Researcher: The target is an ArnR1-like winged helix-turn-helix domain-containing protein from Methanosarcinaceae, possibly just one domain of it.

Target sequence: MGVVNIRRSRIDITLDILKIASNGAKKTEIVYGANLNSNITNKYLDMLKQKELIKQQENIFVTTDKGKEYQELAKGLELK

Starting antibody Fv, with heavy (H:) and light (L:) chains each numbered sequentially: VH: EVQLVESGGGLVQPGGSLRLSCAASGFTFSDAIMHWVRQSPGKGLEWVARIVPSNGGSRYADSVKGRFTISADTSKNTAYLQMNSLRAEDTAIYYCSRLPSNDNGGPSYWGQGTLVTVSS VL: DIQMTQSPILLSASVGDRVTITCRASQDVSSYLAWYQQRTNGSPRLLIYSASKLASGVPSRFSGSRSGTDFTLTISSLQPEDEADYYCQQDISSPITFGAGTKVEIK

Computed backbone of the complex, before any changes:
């Protein structure tokens, strides 16, 4: 039985970021907590801000109510 | 003109409670991140807590977790620090502040401070 | 928690002198380091953010630099109004931590 290499989907990474940012998080806390690099994190944060799933207040990223709804919807779809 | 005005400090016995207020003006309070930082001769400058006023998201230093609660009222442009179970080592000048953002220097403002003395 | 060690604790210098204050982080903080000035009876004032960037309204005689986990605040030509305490602060993660401070005196 070999070790299976599993890559996270874009949805998995999005869910990780939204969880870390639920009480507010600095970009560096997101980079380390979601096991990403700075460039990839910037791309996700830009996309999540554009979709209004996250907002930025100064250097703190905060999951919005829409972001929390997205988390619940995404988890429901994945169970199927 | 930006102003941050702390109030509510005073003399209190160990085990007592105080509520500090930070009245803010001159900026959009709901866009800011508000911090409490205290200063004492024994420990110098020590970060205490911060809040995201728009949703109440809070973080605390380990030394105050479970005893202090940070809150904000965006309708009054005011942040608060409820301090319970006060100890002698909580004696300090308490500042409310906006700390800088990493990329653009952002606003950095500190109030004048309010003295809290915890003594028998 | 990340410890910030400042040196010297006390620095005495003449007007016009070049003054250097150092701050060492106990672990990597990247460039997330700020320097503050606090005059007697005053509140802290931001001088430098992101290790080397000058804050708005701060005189250009102030500068910051980084070498690994060692950070330096330099005042190129000390002025009478620079008599104050100086603190470094890391902001890479919670808790935010400060150095113990450096007192700069004019002799």
């Amino acid at each position: 039985m070999g070790v299976v290499n599993i890559r996270r989907s874009r949805i998995d990474i999005t869910l990780d970021i939204l969880k870390i940012a639920s009480n507010g998080a600095k970009k560096t806390e997101i980079v380390y907590g979601a096991n990403l690099n700075s460039n990839i994190t910037n791309k996700y944060l830009d996309m999540l801000k554009q979709k209004e799933l996250i907002k930025q207040q100064e250097n703190i990223f905060v999951t919005t109510d829409k972001g929390k709804e997205y988390q619940e919807l995404a988890k429901g779809l994945e169970l199927k | 003109e930006v102003q941050l005005v702390e109030s509510g400090g005073g003399l209190v016995q160990p085990g007592g409670s105080l509520r500090l207020s930070c009245a803010a003006s001159g900026f959009t309070f709901s866009d800011a991140i508000m911090h409490w930082v205290r200063q004492s001769p024994g420990k110098g400058l020590e970060w205490v807590a911060r809040i995201v006023p728009s949703n109440g998201g809070s973080r605390y230093a380990d030394s105050v977790k479970g005893r202090f609660t940070i809150s904000a009222d965006t309708s009054k442009n005011t942040a608060y620090l409820q301090m319970n179970s006060l100890r002698a080592e909580d004696t300090a000048i308490y500042y409310c502040s906006r700390l800088p953002s990493n990329d653009n220097g952002g606003p950095s403002y500190w109030g004048q401070g309010t003295l809290v003395t915890v003594s028998s | 928690d990340i410890q910030m060690t400042q040196s010297p604790i006390l620095l005495s210098a003449s007007v016009g002198d070049r003054v250097t204050i150092t701050c060492r982080a106990s672990q990597d903080v990247s460039s997330y380091l700020a320097w503050y000035q606090q005059r007697t009876n005053g509140s802290p004032r931001l001088l430098i953010y992101s290790a080397s960037k000058l804050a708005s309204g701060v005189p250009s005689r102030f500068s910051g630099s980084r070498s690994g986990t060692d950070f330096t605040l330099t005042i190129s030509s000390l002025q009478p109004e620079d008599e104050a305490d100086y603190y470094c602060q890391q902001d890479i993660s919670s808790p935010i931590t400060f150095g113990a401070g450096t007192k700069v005196e004019i002799k």

Modeller: All the structures and binding changes here are computed predictions, not laboratory measurements.

Researcher: Does the first trial, H:S54D, disrupt the binder's association with the target?

Modeller: No, association is predicted to be about the same. H:Ser54, in CDR-H2, hydrogen bonds to Lys55 and Gln57 on a target strand. Aspartate replaces those bonds with a salt bridge to target Lys55, and neighbouring H:Asn55 settles against target Val62. The exchange appears to be an even one, so the starting sequence remains the working design.

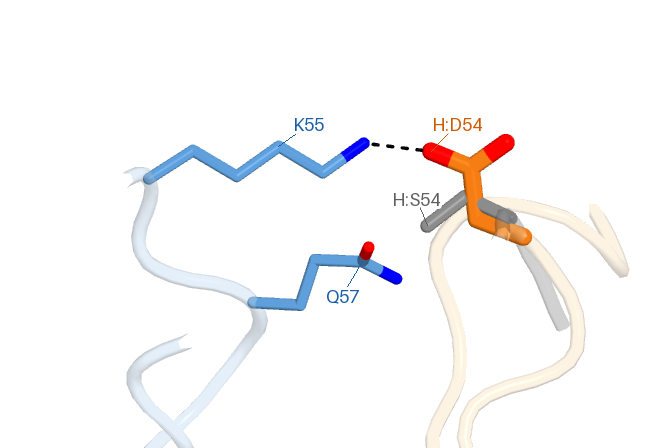
H:S54D beside target Lys55 and Gln57, with the old side chain in gray, the new one in orange and target residues in blue. Dashes in these pictures mark polar contacts in a single prediction; only those that persist from model to model count as bonds in the text.

Researcher: Assume H:G57A is introduced. Is binding predicted to drop?

Modeller: No, it's predicted to stay level. H:Gly57, also in CDR-H2, only grazes target Asn23, whereas alanine's methyl group rests against target Asn23 and Val62. Nearby contacts are both gained and lost, including H:Ser54's hydrogen bond to target Lys55, which disappears. A methyl seems to fit without a net benefit, and glycine stays.

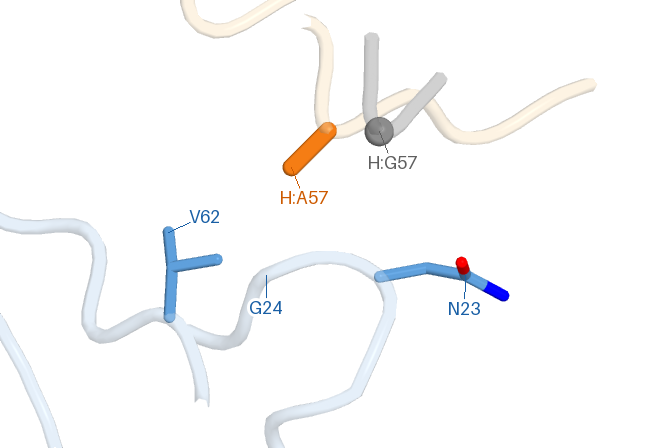
H:G57A with target Asn23, Gly24 and Val62.

Researcher: If we introduce L:S94M, should we expect the binder to improve?

Modeller: No, expect no meaningful change. L:Ser94, in CDR-L3, lies at the fringe of target Lys26 and Glu29, and methionine makes equally faint contact despite its length. The extra hydrophobic surface apparently finds nothing to cover, and the edit is not kept.

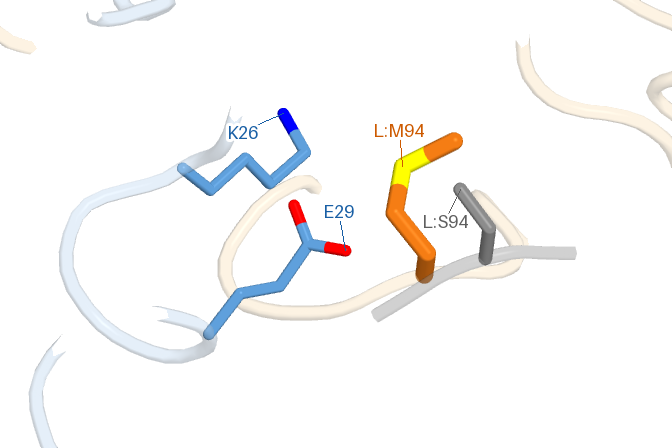
L:S94M near target Lys26 and Glu29.

Researcher: Weaker or stronger: the binder with L:S93F?

Modeller: Stronger, by prediction. L:Ser93 hardly reaches target Lys26 and Glu29, but phenylalanine lies against Thr28, Glu29 and Tyr32 on a target helix. A broad ring can cover the threonine methyl, the glutamate's carbon stem and the tyrosine ring, which probably accounts for the gain.

Elsewhere, H:Arg50 adds packing against target Gly24 and Ile60, and H:Arg59 bonds to the backbone of target Ile20, while L:Asp91 loses a hydrogen bond to target Asn59. L:S93F enters the working design.

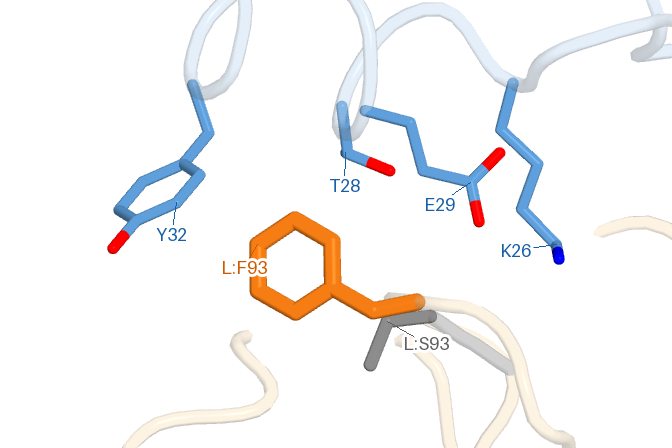
L:S93F with target Lys26, Thr28, Glu29 and Tyr32.

Researcher: Tell me whether H:N55L leaves the binder binding better or worse than the working design.

Modeller: Better, according to the prediction. H:Asn55 in CDR-H2 only skims target Lys55, Val62 and Thr63. Leucine is similar in size but nonpolar, and it nestles against target Val62 and Lys55. Lysine has a long hydrocarbon stem beneath its charge, so these strand residues plausibly offer a small hydrophobic patch.

H:Val52 also gains contact with target Ile60, and H:Asp31 forms a backbone hydrogen bond to target Gln57 as H:Ile33 loses one to target Glu58. The working design now carries both L:S93F and H:N55L.

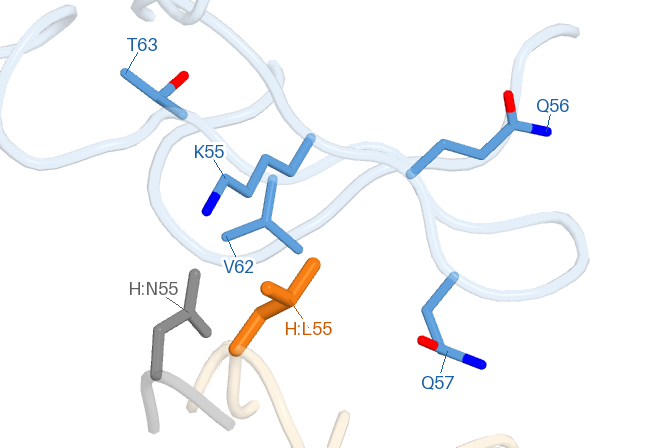
H:N55L with target Lys55, Val62 and Thr63.

Researcher: Where does the L:I92L variant stand relative to the working design?

Modeller: Behind it in predicted binding. L:Ile92, in CDR-L3, both presses against target Thr28 and hydrogen bonds to it through the backbone. Leucine keeps the side-chain contact, but the bond goes, and so does the contact between L:Phe93 and that threonine. Isoleucine branches closer to the backbone than leucine does, which may hold the loop in a shape that serves both positions. Isoleucine stays.

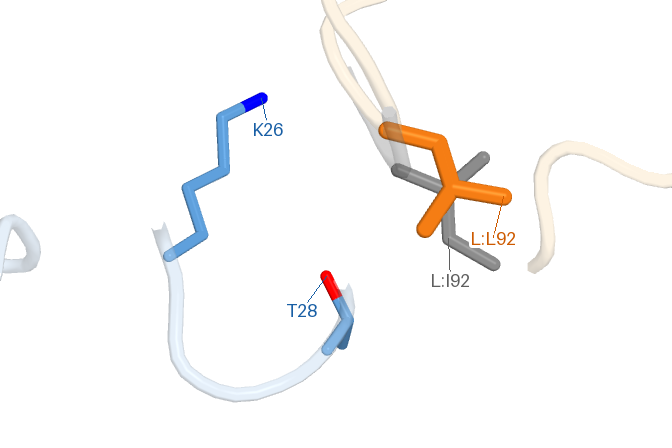
L:I92L beside target Lys26 and Thr28.

Researcher: Does H:S58T disrupt association with the target?

Modeller: No, the prediction leaves association unaffected. H:Ser58, in CDR-H2, makes a backbone-to-backbone hydrogen bond with Asn23 in a target loop, and threonine makes the same one. That bond doesn't use the side chain, which is probably why an extra methyl matters so little. We keep serine.

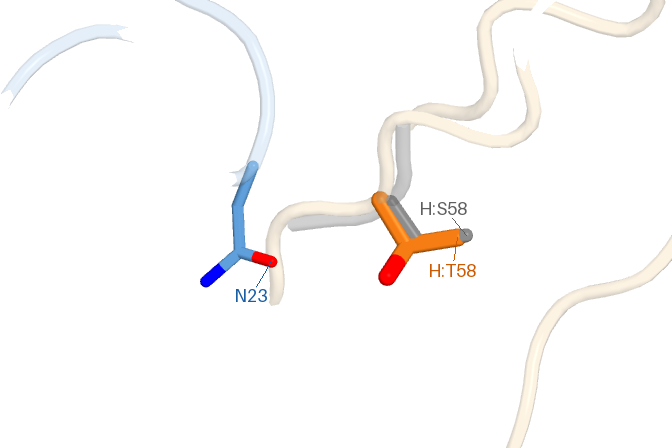
H:S58T next to target Asn23.

Researcher: Assume we make H:R59K. Is binding predicted to drop?

Modeller: No, it's predicted to hold steady. H:Arg59, in CDR-H2, forms a salt bridge with target Glu29 and hydrogen bonds to the backbone of target Ile20 and Gly24. Lysine retains everything except the bond to target Ile20. Either long, positive side chain seems able to do the job, and arginine remains.

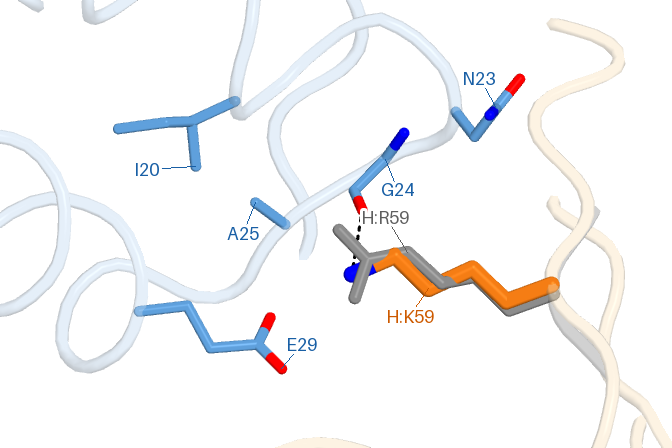
H:R59K with target Ile20, Gly24 and Glu29.

Researcher: If we introduce H:L55Q, should we expect an improvement?

Modeller: No, expect a decline. Glutamine sits against target Lys55 and Val62 just as leucine does, and H:Ile33 even regains its backbone bond to target Glu58. The likely difference is chemical: an amide gives up favorable interactions with water to lie on a nonpolar patch, whereas leucine benefits from being covered. That also fits asparagine's poorer showing here. Leucine is retained.

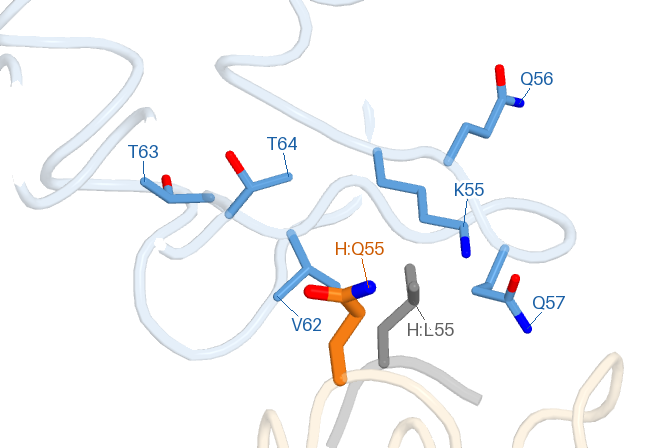
H:L55Q with target Lys55, Gln57 and Val62.

Researcher: Weaker or stronger with H:L55K?

Modeller: Much weaker in the prediction. No reliable bound arrangement emerges, so I can't describe lysine's contacts. It would put a positive charge where leucine touches target Val62 and the positively charged target Lys55. Repulsion and the loss of hydrophobic packing are plausible causes, and the edit is dropped.

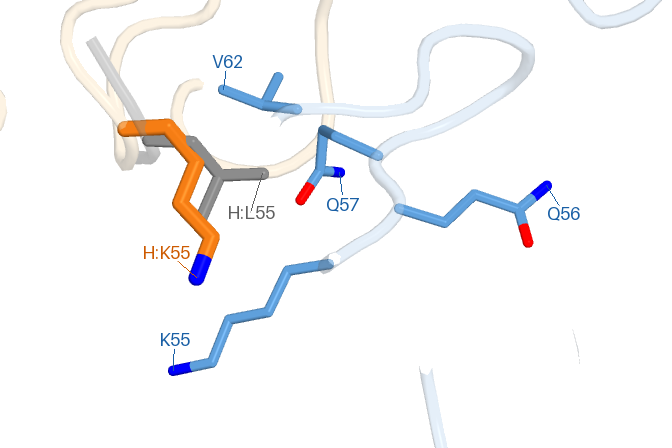
H:L55K laid onto the working design's pose, with target Lys55, Gln57 and Val62.

Researcher: Does L:F93G leave binding better or worse than in the working design?

Modeller: Worse, as modelled. Without the ring, the packing against target Thr28, Glu29 and Tyr32 disappears, and glycine merely brushes target Lys26 and Glu29, much as serine did. L:Asp91 also stops packing against target Lys26. Both small residues trail phenylalanine, which supports the idea that covering this helix surface matters. Phenylalanine stays.

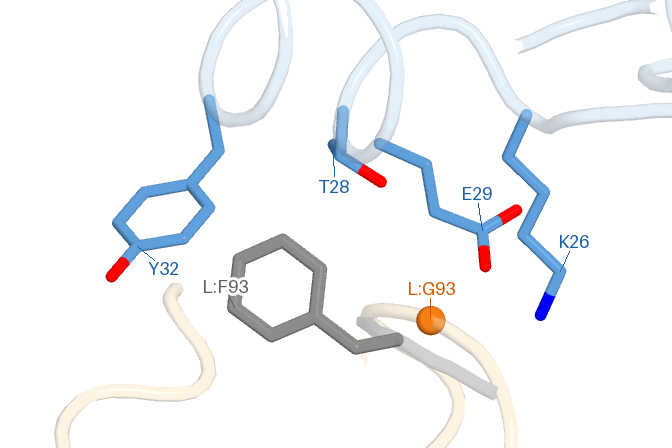
L:F93G with target Lys26, Thr28, Glu29 and Tyr32.

Researcher: Where does L:Y32F stand against the working design?

Modeller: Level with it in predicted binding. L:Tyr32, in CDR-L1, leans on target Thr28, and phenylalanine does likewise. The ring seems to supply the contact, with little help from the hydroxyl. The working design keeps tyrosine.

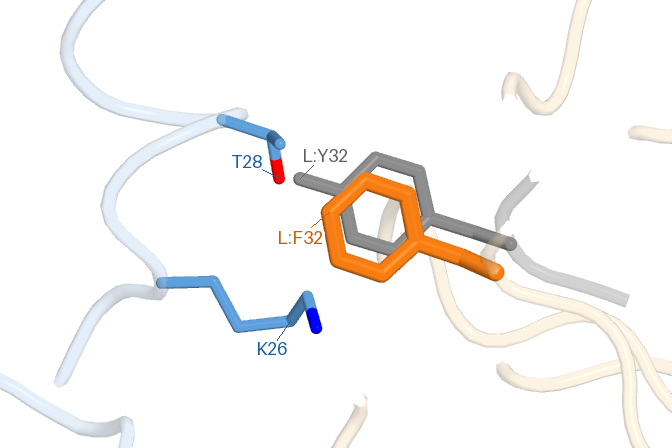
L:Y32F near target Lys26 and Thr28.

Researcher: Does L:D91W disrupt the association?

Modeller: Yes, it's predicted to be severely disrupted. L:Asp91, in CDR-L3, lies against Lys26 in a target loop and forms a salt bridge with it. Tryptophan offers that lysine only a backbone hydrogen bond, and a new bond from H:Ser101 to target Glu58 doesn't make up the difference. The lost charge pairing is a likely cause, though the ring's bulk may contribute too. Aspartate stays.

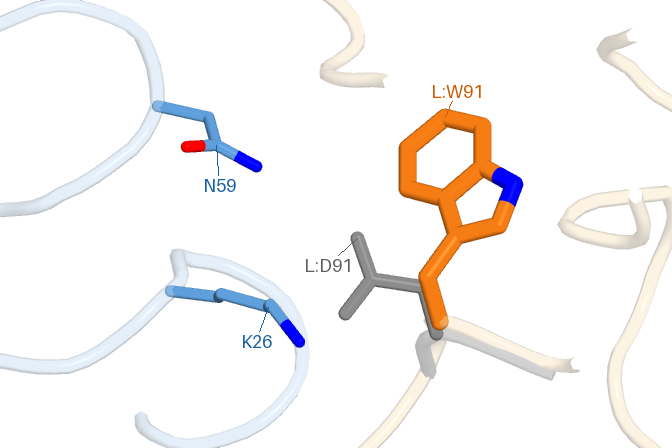
L:D91W with target Lys26 and Asn59.

Researcher: Assume H:D31M is introduced. Is binding predicted to drop?

Modeller: Yes, it's predicted to drop sharply. H:Asp31, in CDR-H1, makes a backbone hydrogen bond to target Gln57. Methionine preserves that bond and adds packing against the same glutamine, so the contacts don't explain the loss. We keep aspartate.

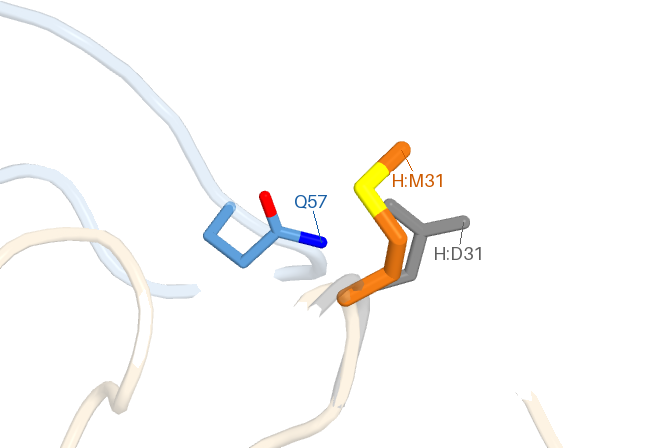
H:D31M beside target Gln57.

Researcher: If we introduce H:G57V, should we expect the binder to improve?

Modeller: No, expect a large decline. Valine presses against target Asn23 and Val62, which glycine scarcely touches, and H:Leu55 picks up target Gln57. But H:Arg50 loses its bond to the backbone of target Asn23, H:Val52 comes off target Val62, and H:Ile33 comes off target Gln57. Alanine was tolerated here in the starting design, so the larger, branched valine may be wedging its neighbours away from their partners. Glycine remains.

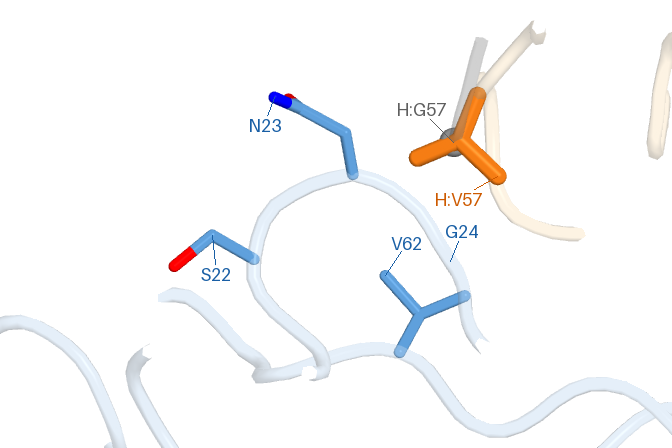
H:G57V with target Ser22, Asn23, Gly24 and Val62.

Researcher: Weaker or stronger: the binder with L:S94F?

Modeller: Neither, by prediction. In the current working design, L:Ser94 hydrogen bonds to target Glu29 through both its side chain and its backbone. Phenylalanine keeps the backbone bond and packs against target Lys26, Glu29 and Ile60. Meanwhile H:Arg59 loses its bond to target Ile20, H:Ser101 its contact with target Asn59, and L:Asp91 its packing against target Lys26. The gains and losses appear to cancel, so serine stays.

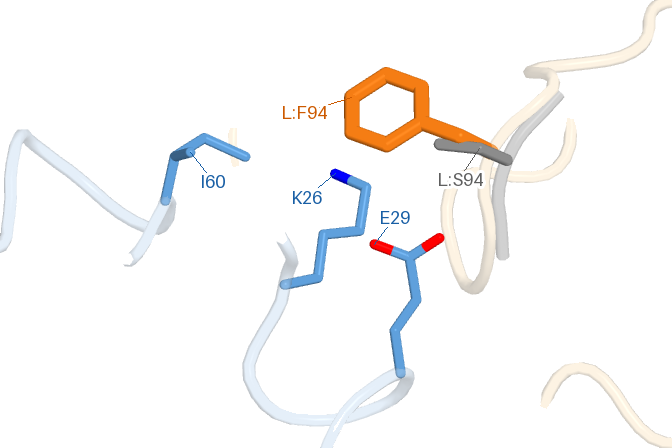
L:S94F with target Lys26, Glu29 and Ile60.

Researcher: Tell me whether H:G57R leaves binding better or worse than in the working design.

Modeller: Far worse, the prediction says, and it gives no trustworthy placement of the binder. Glycine sits close to target Asn23 and Val62, and a long, charged arginine probably can't be accommodated there. Together with alanine and valine, this suggests room for a methyl group and little more. The edit is not kept.

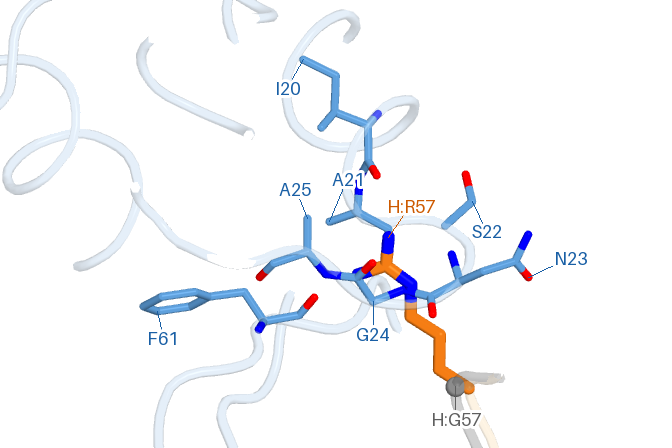
H:G57R laid onto the working design's pose, with target Ser22, Asn23 and Gly24.

Researcher: Where does the H:R50G variant stand relative to the working design?

Modeller: Far behind in predicted binding, with no dependable model of the complex. H:Arg50, in CDR-H2, hydrogen bonds to the backbone of target Asn23 and Gly24 while lying against target Gly24 and Ile60. It thus spans a loop and a strand of the target. Glycine has no side chain for either task, so the edit probably removes an anchor. Arginine stays.

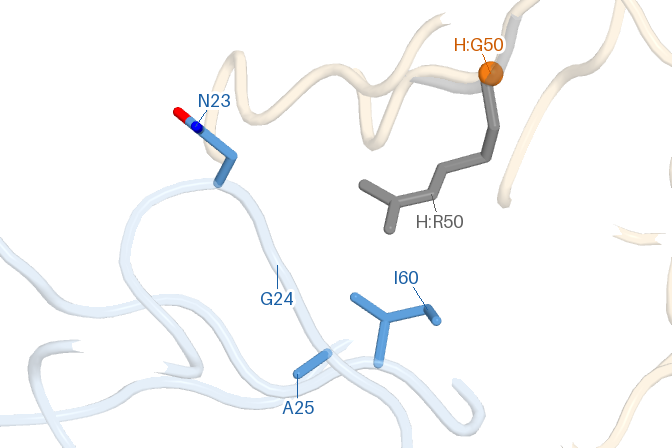
H:R50G laid onto the working design's pose, with target Asn23, Gly24, Ala25 and Ile60.

Researcher: Which design comes out best overall?

Modeller: The one carrying L:S93F and H:N55L. It's predicted to bind far better than the starting design, although confidence in its modelled interface is only moderate.

Final sequence: VH: EVQLVESGGGLVQPGGSLRLSCAASGFTFSDAIMHWVRQSPGKGLEWVARIVPSLGGSRYADSVKGRFTISADTSKNTAYLQMNSLRAEDTAIYYCSRLPSNDNGGPSYWGQGTLVTVSS VL: DIQMTQSPILLSASVGDRVTITCRASQDVSSYLAWYQQRTNGSPRLLIYSASKLASGVPSRFSGSRSGTDFTLTISSLQPEDEADYYCQQDIFSPITFGAGTKVEIK

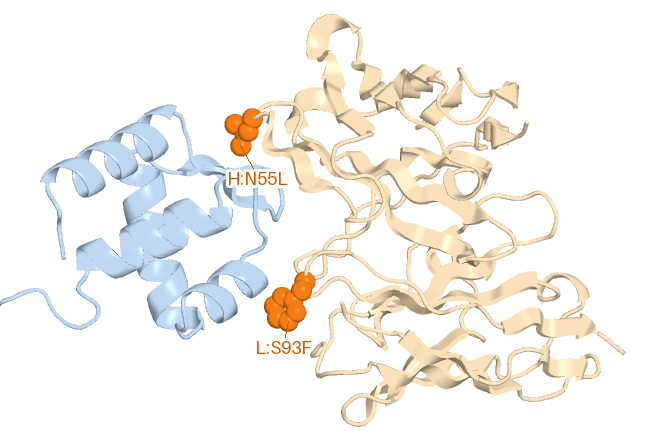
The whole final complex, with the target in pale blue, the binder in pale orange and the side chains of L:S93F and H:N55L as orange spheres.

Researcher: What does this target want from a binder?

Modeller: The predictions favor nonpolar cover on two patches: a broad ring such as L:Phe93 on the target helix at Thr28, Glu29 and Tyr32, and an aliphatic side chain such as H:Leu55 on target Lys55 and Val62. Beside them, they favor L:Ile92 over leucine against target Thr28.

They also favor keeping the polar anchors: H:Arg50 on the backbone of target Asn23 and Gly24, and an acidic L:Asp91 opposite target Lys26. H:Asp31 is worth keeping too, for reasons that remain unclear. Arginine or lysine at H:59 can pair with target Glu29. H:Ile33, H:Val52 and H:Arg98 also contact the target in the model, the last through a salt bridge to target Glu58, but no trial tests them.

The substitutions tried at H:54, H:58, L:32 and L:94 make little predicted difference. What the predictions disfavor is a polar or positive side chain at H:55, a small one at L:93, anything bulkier than alanine at H:57, and new packing that comes at the expense of established contacts.